The target was a polymerase beta nucleotidyltransferase domain-containing protein from Bacteroidota, possibly a single domain of it. Its site combined strands, helices and loops, and the binder set against it was a helical miniprotein of 63 residues.

Target sequence: MTDLSFPLQNLDIAKAFLFGSSTKGTGRDFDILFISDDFEGVSRIKRAEKVKLNFLTENIDPICISEREFDRLTKQNSLFLSKILKSAILIYERQSS

Starting binder sequence: MSEREKRIKKMSLQELMNKAEIISSMIKNLEKEGAKKYAKLIKFLKSILKMLMKAIKEKEAQQ

The predicted pose of the binder on its target:
């Protein structure tokens, strides 16, 4: 059974970074990197859909990775991640409580 | 009814409050980084926050 409810399920964000041209205040869409354990085992397209539905907008252009993927790419000094983070601004980090 | 309004109606009070907290934190952090530089994004996030806060108040009034 195709579960269409996944994009509407709650999304717990660990971190979010503003990056790319969005840091220059141009364009219609905002480039945001979202990091969440809720992305584990989820296709890239469905991850983006979940973000847009949870934040009630089509105007975010998200890159969505799991915490595990973020840690791995960081430890490996991934060119993909380092390019994103070069000018990125941490705009949200989940507080432990 | 818009798609946005349909999504808001399906969200629980706790989900709405959680998303409002995340958006508020994003706004605060962007203001610290440069309120003038990020004014367009801040205005956009404030419009989302306004929708979330309205929905929260409506759900609280119905309890």
């Amino acid at each position: 059974m195709t579960d269409l409810s996944f994009p509407l399920q709650n999304l717990d964000i660990a971190k979010a970074f503003l990056f790319g041209s969005s840091t220059k205040g141009t364009g219609r869409d905002f480039d945001i990197l979202f990091i969440s354990d809720d992305f584990e085992g989820v296709s890239r397209i469905k991850r983006a859909e979940k973000v847009k539905l949870n934040f009630l907008t089509e105007n975010i252009d998200p890159i969505c990775i799991s915490e595990r993927e973020f840690d791995r790419l960081t430890k490996q000094n991934s060119l993909f991640l380092s390019k994103i983070l070069k000018s990125a601004i941490l705009i949200y980090e989940r507080q432990s409580s | 009814m818009s798609e946005r309004e349909k999504r808001i109606k399906k969200m629980s009070l706790q989900e709405l409050m959680n998303k409002a907290e995340i958006i508020s934190s994003m706004i605060k952090n962007l203001e610290k980084e440069g309120a003038k530089k990020y004014a367009k994004l801040i205005k956009f996030l404030k419009s989302i926050l306004k929708m979330l806060m309205k929905a929260i108040k409506e759900k609280e009034a119905q309890q």

The binder's first helix lay against target L53, L56 and E58. Its second ran from target N10 past F55 to the strand residues I89, I91 and Y92, and its third covered target L18, F30 and T57. All the structures and outcomes described here were computed from predicted complexes and their interfaces, not measured.

The first variant combined K10W, K19H and K37N, and its predicted binding was weaker than that of the starting design. Binder H19 stayed against target N54 and F55 but exchanged the lysine's hydrogen bond to target N10 for one to N54. The other mutations removed glancing contacts with target L8 and T23. No single change could be blamed, and the starting design remained the incumbent, the best design so far.

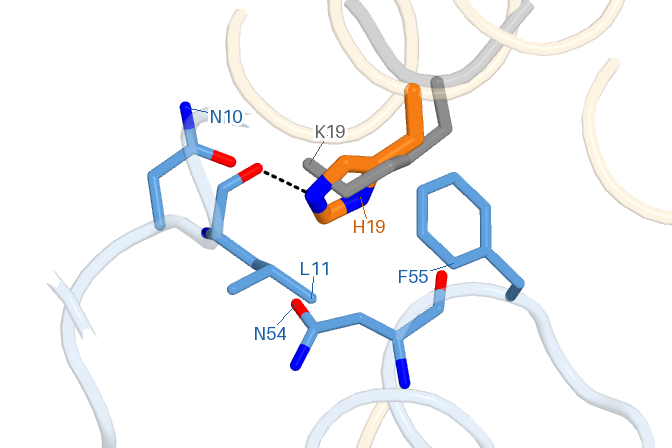
Binder K19H is shown with the old side chain in gray, the new one in orange, and target N10, L11, N54 and F55 in blue. Only one of the repeated predictions is pictured each time, with dashes for its possible hydrogen bonds; a bond that most other predictions lack is treated as absent in the text.

N29E made the design much less likely to bind, by the model. Binder N29, in the second helix, had rested against target I91 and hydrogen-bonded to its backbone. With glutamate, the binder could not be placed reliably. An amide can donate a hydrogen bond and a charged carboxylate cannot, which may explain the loss.

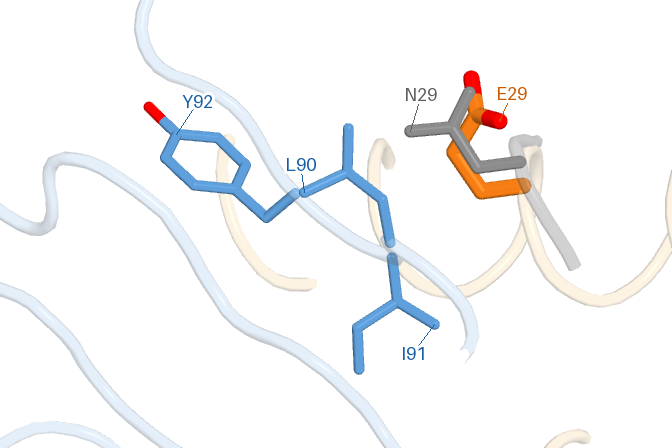
Binder N29E is shown beside target L90, I91 and Y92.

K19M strengthened predicted binding. The methionine gave up the hydrogen bond to target N10 while staying against target N54 and F55. Nearby, binder N18 gained a hydrogen bond to the backbone of target L11, and binder M26 met target F55 as binder I22 left it. A flexible, uncharged side chain probably suited this aromatic neighborhood better than lysine, whose charge is costly to shield from water. This variant became the incumbent.

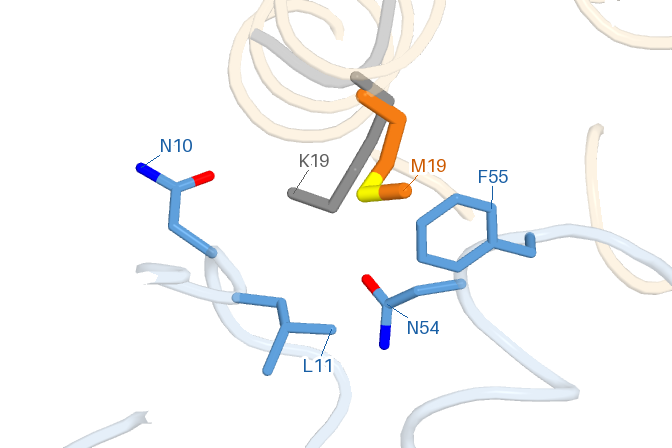
Binder K19M is shown among target N10, L11, N54 and F55.

With R4L, R7I and M26I added, the model rated binding far less likely and found no dependable arrangement of the complex. Binder R4 had hydrogen-bonded to the backbone of target L56, binder R7 had lain along target L53 and L56, and binder M26 had bridged target F55, I91 and Y92. Losing the hydrogen bond or shortening that bridge could each have mattered, but the variant did not separate them.

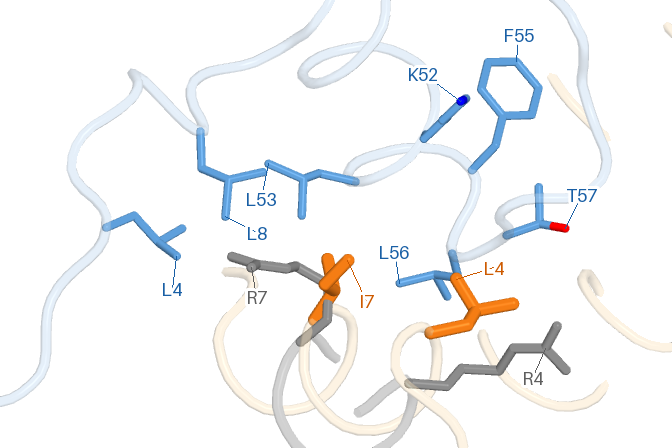
Binder R7I and R4L are overlaid on the earlier design's pose, near target L53, F55, L56 and T57.

The combination of Q14S, M19L and F44E gave much weaker predicted binding. Binder S14 formed a hydrogen bond to target N10, and binder L19 added a contact with target L56. In the third helix, E44 still touched target F30 and made hydrogen bonds to target T57 and N59, where the phenylalanine had simply packed. Those bonds may not have repaid the cost of partly burying a charge, although the other mutations could have contributed.

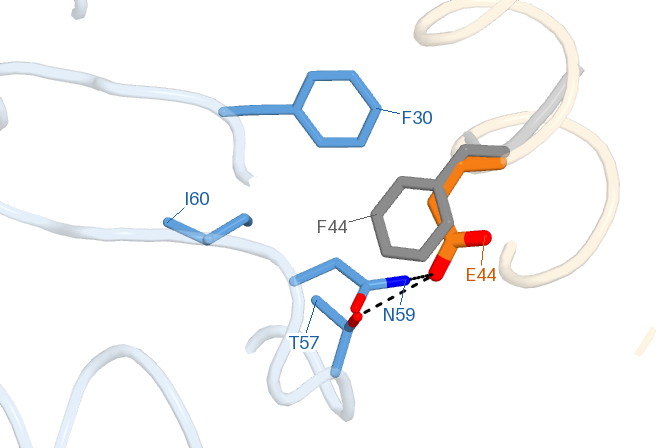
Binder F44E is shown with target F30, T57, N59 and I60.

F44N alone also weakened predicted binding greatly. The asparagine reached target F30 but no longer T57 or N59. Elsewhere, binder R7 left target L53, and binder K40 lost its hydrogen bond to the backbone of target G27. This single mutation suggested that position 44 needed a sizable nonpolar side chain.

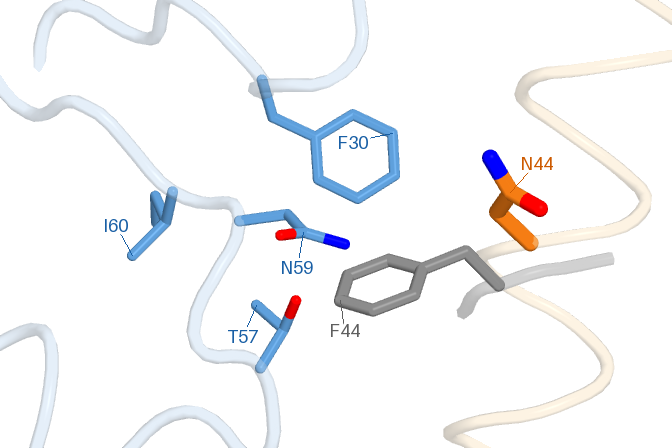
Binder F44N is shown with target F30, T57, N59 and I60.

Y38D left the design far less likely to bind, by the model. The tyrosine, in the binder's third helix, had covered target L18, T23 and I89 and hydrogen-bonded to the T23 backbone. With aspartate, no convincing complex emerged. A short, charged group was presumably a poor substitute for a ring lying between leucine and isoleucine.

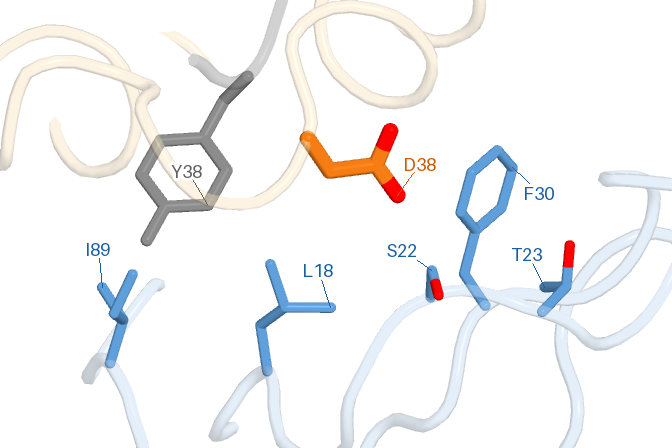
Binder Y38D is shown among target L18, S22, T23, F30 and I89.

Predicted binding was essentially unchanged by K10N. The lysine, in the binder's first helix, had made no lasting contact, whereas the asparagine hydrogen-bonded to the backbone of target L4. A bond at the rim of an interface often just replaces one to water, which may be why it brought no benefit. The mutation was not kept.

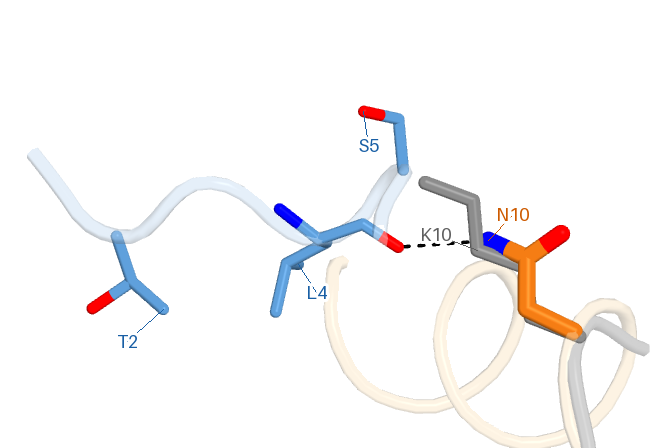
Binder K10N is shown near target T2, L4 and S5.

E33D sharply lowered the modelled likelihood of binding, leaving the binder's position uncertain. Binder E33, in the second helix, had leaned on target I89. Aspartate keeps the charge but is one methylene shorter and less favorable in a helix, so reach or helix stability may have suffered. That contact alone hardly explained so large an effect.

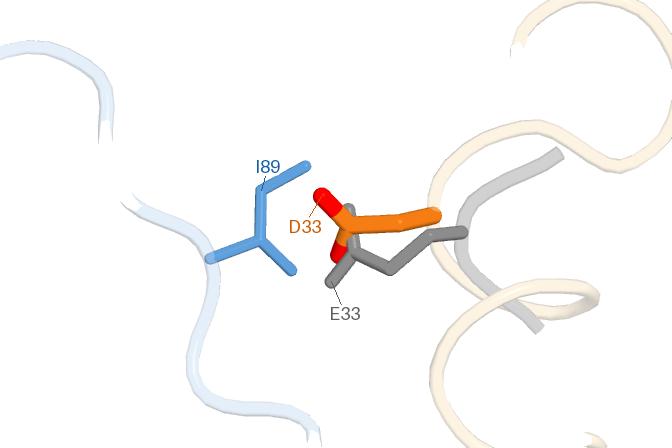
Binder E33D is shown beside target I89.

The K40S variant was predicted to bind about as well as the incumbent. The serine lost the hydrogen bond to the backbone of target G27 and only grazed target G25 and F30. Binder K37 and Y38 also lost hydrogen bonds to the backbone of target T23, while binder R7 gained one to that of target L53. These polar contacts appeared dispensable or interchangeable, and the incumbent stood.

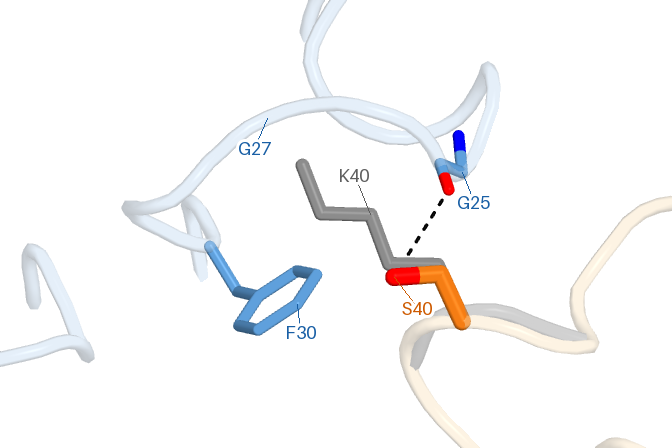
Binder K40S is shown with target G25, G27 and F30.

Together, E3R, S25T and F44M produced stronger predicted binding. Binder E3 had lacked a steady partner, but R3 formed a salt bridge with target E58. Binder T25 lay against target Y92 as the serine had, and binder M44 kept target F30 while trading T57 and N59 for the nonpolar I60. Among other shifts, binder E21 gained a hydrogen bond to target Y92, and binder K37 and Y38 let go of target T23.

Both the charge pairing and methionine's flexible hydrophobic fit were plausible contributors, though neither was tested alone. All three mutations joined K19M in the new incumbent.

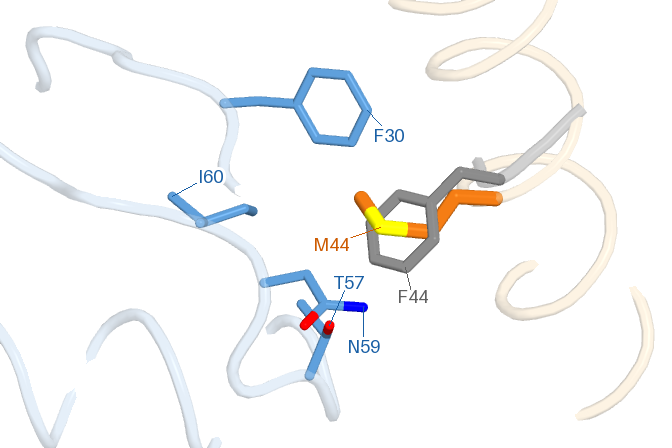
Binder F44M is shown with target F30, T57, N59 and I60.

On this background, L52R made predicted binding much weaker. The arginine, in the third helix, preserved the leucine's contact with target L56 and added a hydrogen bond to the backbone of target N54. However, binder I48 lost target L56, and binder K40 lost its bond to target G27. The long, charged side chain may have disturbed the nonpolar cluster around target L56.

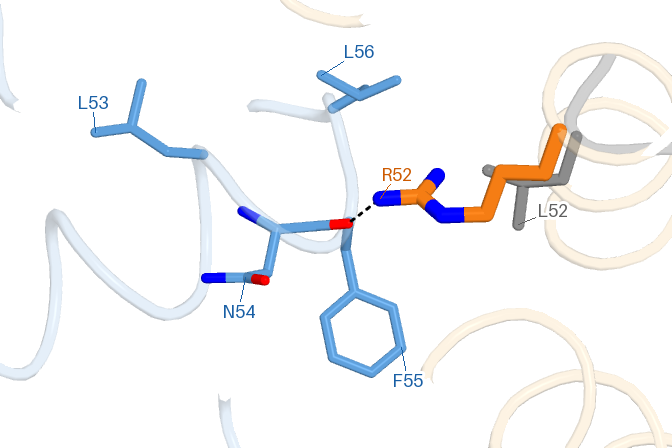
Binder L52R is shown beside target L53, N54, F55 and L56.

A variant carrying I8V, Y38F and L41M was about level with the incumbent in predicted binding and was not adopted. Binder V8 still touched target L56. Binder F38 held target L18 and I89 while exchanging S22 for T23 and G25, and binder M41 added target I32 to the leucine's partners, L18 and F30. Set beside Y38D, this suggested that the ring at position 38 mattered more than its hydroxyl.

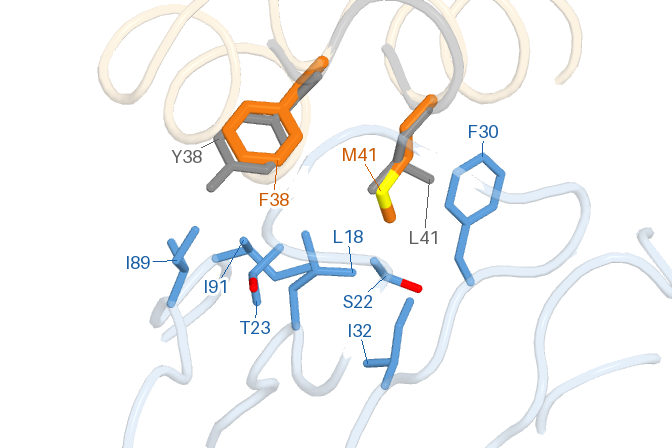
Binder Y38F and L41M are shown among target residues including L18, T23, F30, I32 and I89.

The model judged binding far less likely after R3V, M19Y and N29L, and could not settle on a placement. Valine could not keep the salt bridge to target E58, tyrosine brought a rigid ring to the place beside target N54 and F55, and leucine's side chain could not hydrogen-bond to target I91. Any of these might have been responsible, although the result agreed with N29E in pointing to a role for the amide.

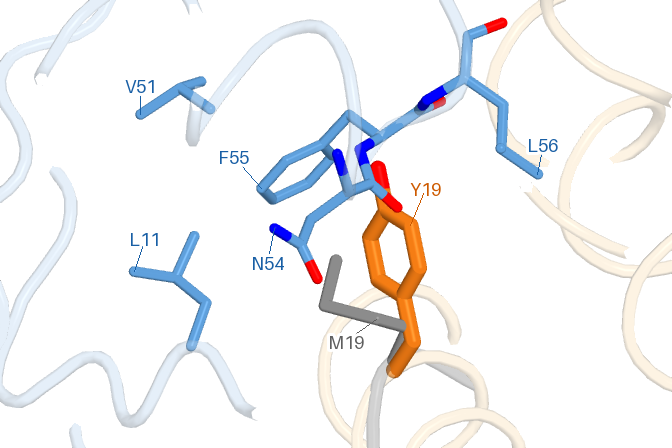
Binder M19Y is overlaid on the earlier design's pose, near target L11, V51, N54, F55 and L56.

R4Y, E15Y and L52V together weakened predicted binding. Binder Y4 spread across target L56, T57 and E58, hydrogen-bonding to E58 instead of the L56 backbone. Binder Y15 reached target L8 and swapped a bond to the backbone of target N10 for one to N54. Meanwhile, the shorter binder V52 only brushed target L56, binder M19 slipped from target F55 to L56, and binder E21 lost its bond to target Y92. The new aromatic contacts apparently did not offset these losses.

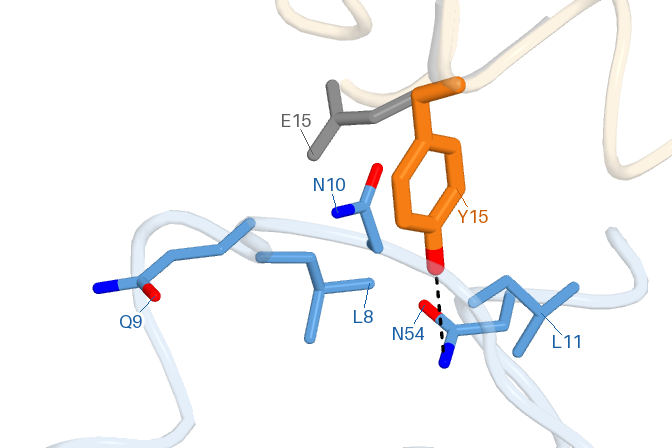
Binder E15Y is shown with target L8, Q9, N10, L11 and N54.

With R7I, E15M and L41M, predicted binding stayed much the same, and the incumbent was retained. Binder I7 met target L53 and L56 just as the arginine had. Binder M15 kept target Q9 and N10 and added L8, while binder M41 again reached target I32. The tolerance of R7I here hinted that R4L or M26I had caused the earlier large drop, though the backgrounds differed.

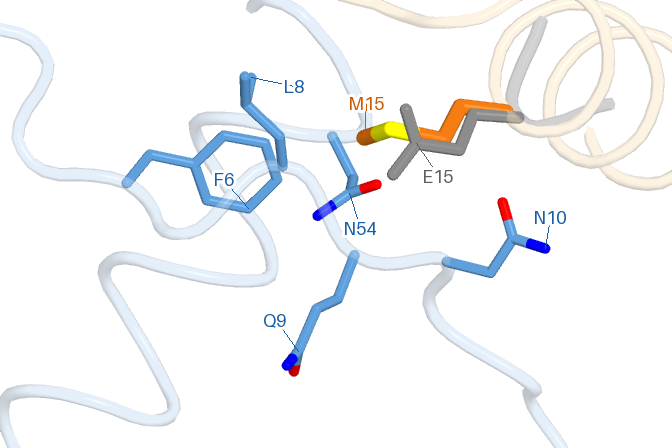
Binder E15M is shown with target F6, L8, Q9, N10 and N54.

M26L made binding far less likely, by the model, and yielded no trustworthy complex. The methionine had reached from the binder's second helix to target F55, I91 and Y92. Leucine is also hydrophobic, but shorter and branched, as was the isoleucine tried earlier in combination. The position therefore seemed to depend on methionine's length and flexibility.

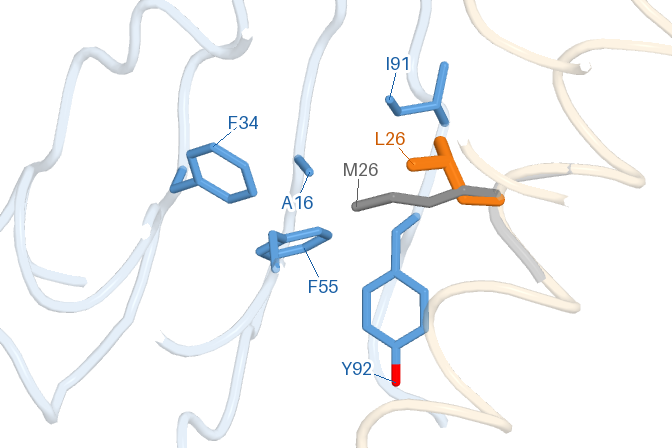
Binder M26L is overlaid on the earlier design's pose, among target A16, F34, F55, I91 and Y92.

The best design overall thus carried E3R, K19M, S25T and F44M. Its interface was modelled with confidence, and its predicted binding was much stronger than that of the starting design.

Final binder sequence: MSRREKRIKKMSLQELMNMAEIISTMIKNLEKEGAKKYAKLIKMLKSILKMLMKAIKEKEAQQ

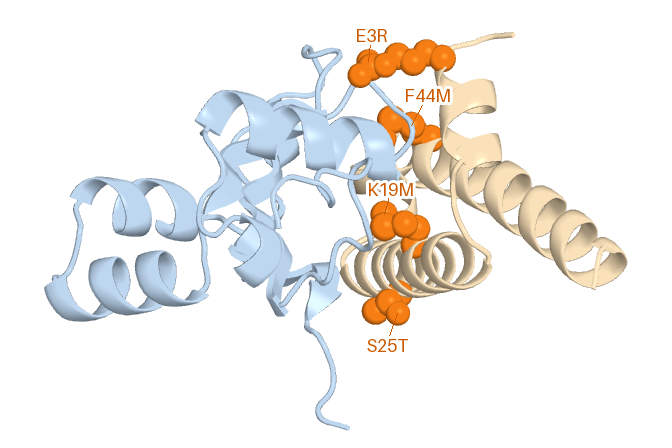
The final complex is shown with the target in pale blue, the binder in pale orange, and the side chains changed by E3R, K19M, S25T and F44M as orange spheres.

Against this target, the predictions favored well-fitted nonpolar side chains at the center of the interface. In the binder's second helix, that meant methionine at 19 against target N54 and F55, and methionine at 26 spanning target F55, I91 and Y92. In the third, it meant an aromatic ring at 38 over target L18 and I89, methionine or phenylalanine at 44 beside target F30, and leucine at 52 against target L56. Among polar binder residues, they favored N29 at the backbone of target I91, E33 beside target I89 and, less certainly, R3 and R4 facing target E58 and L56.

Binder positions 7, 8, 10, 15, 40 and 41 appeared more forgiving. The changes to avoid, by the model, were charged or small polar groups at 38, 44 and 52, branching at 26, loss of the amide at 29 and shortening at 33. New hydrogen bonds did not rescue predicted binding when nonpolar packing was lost alongside them.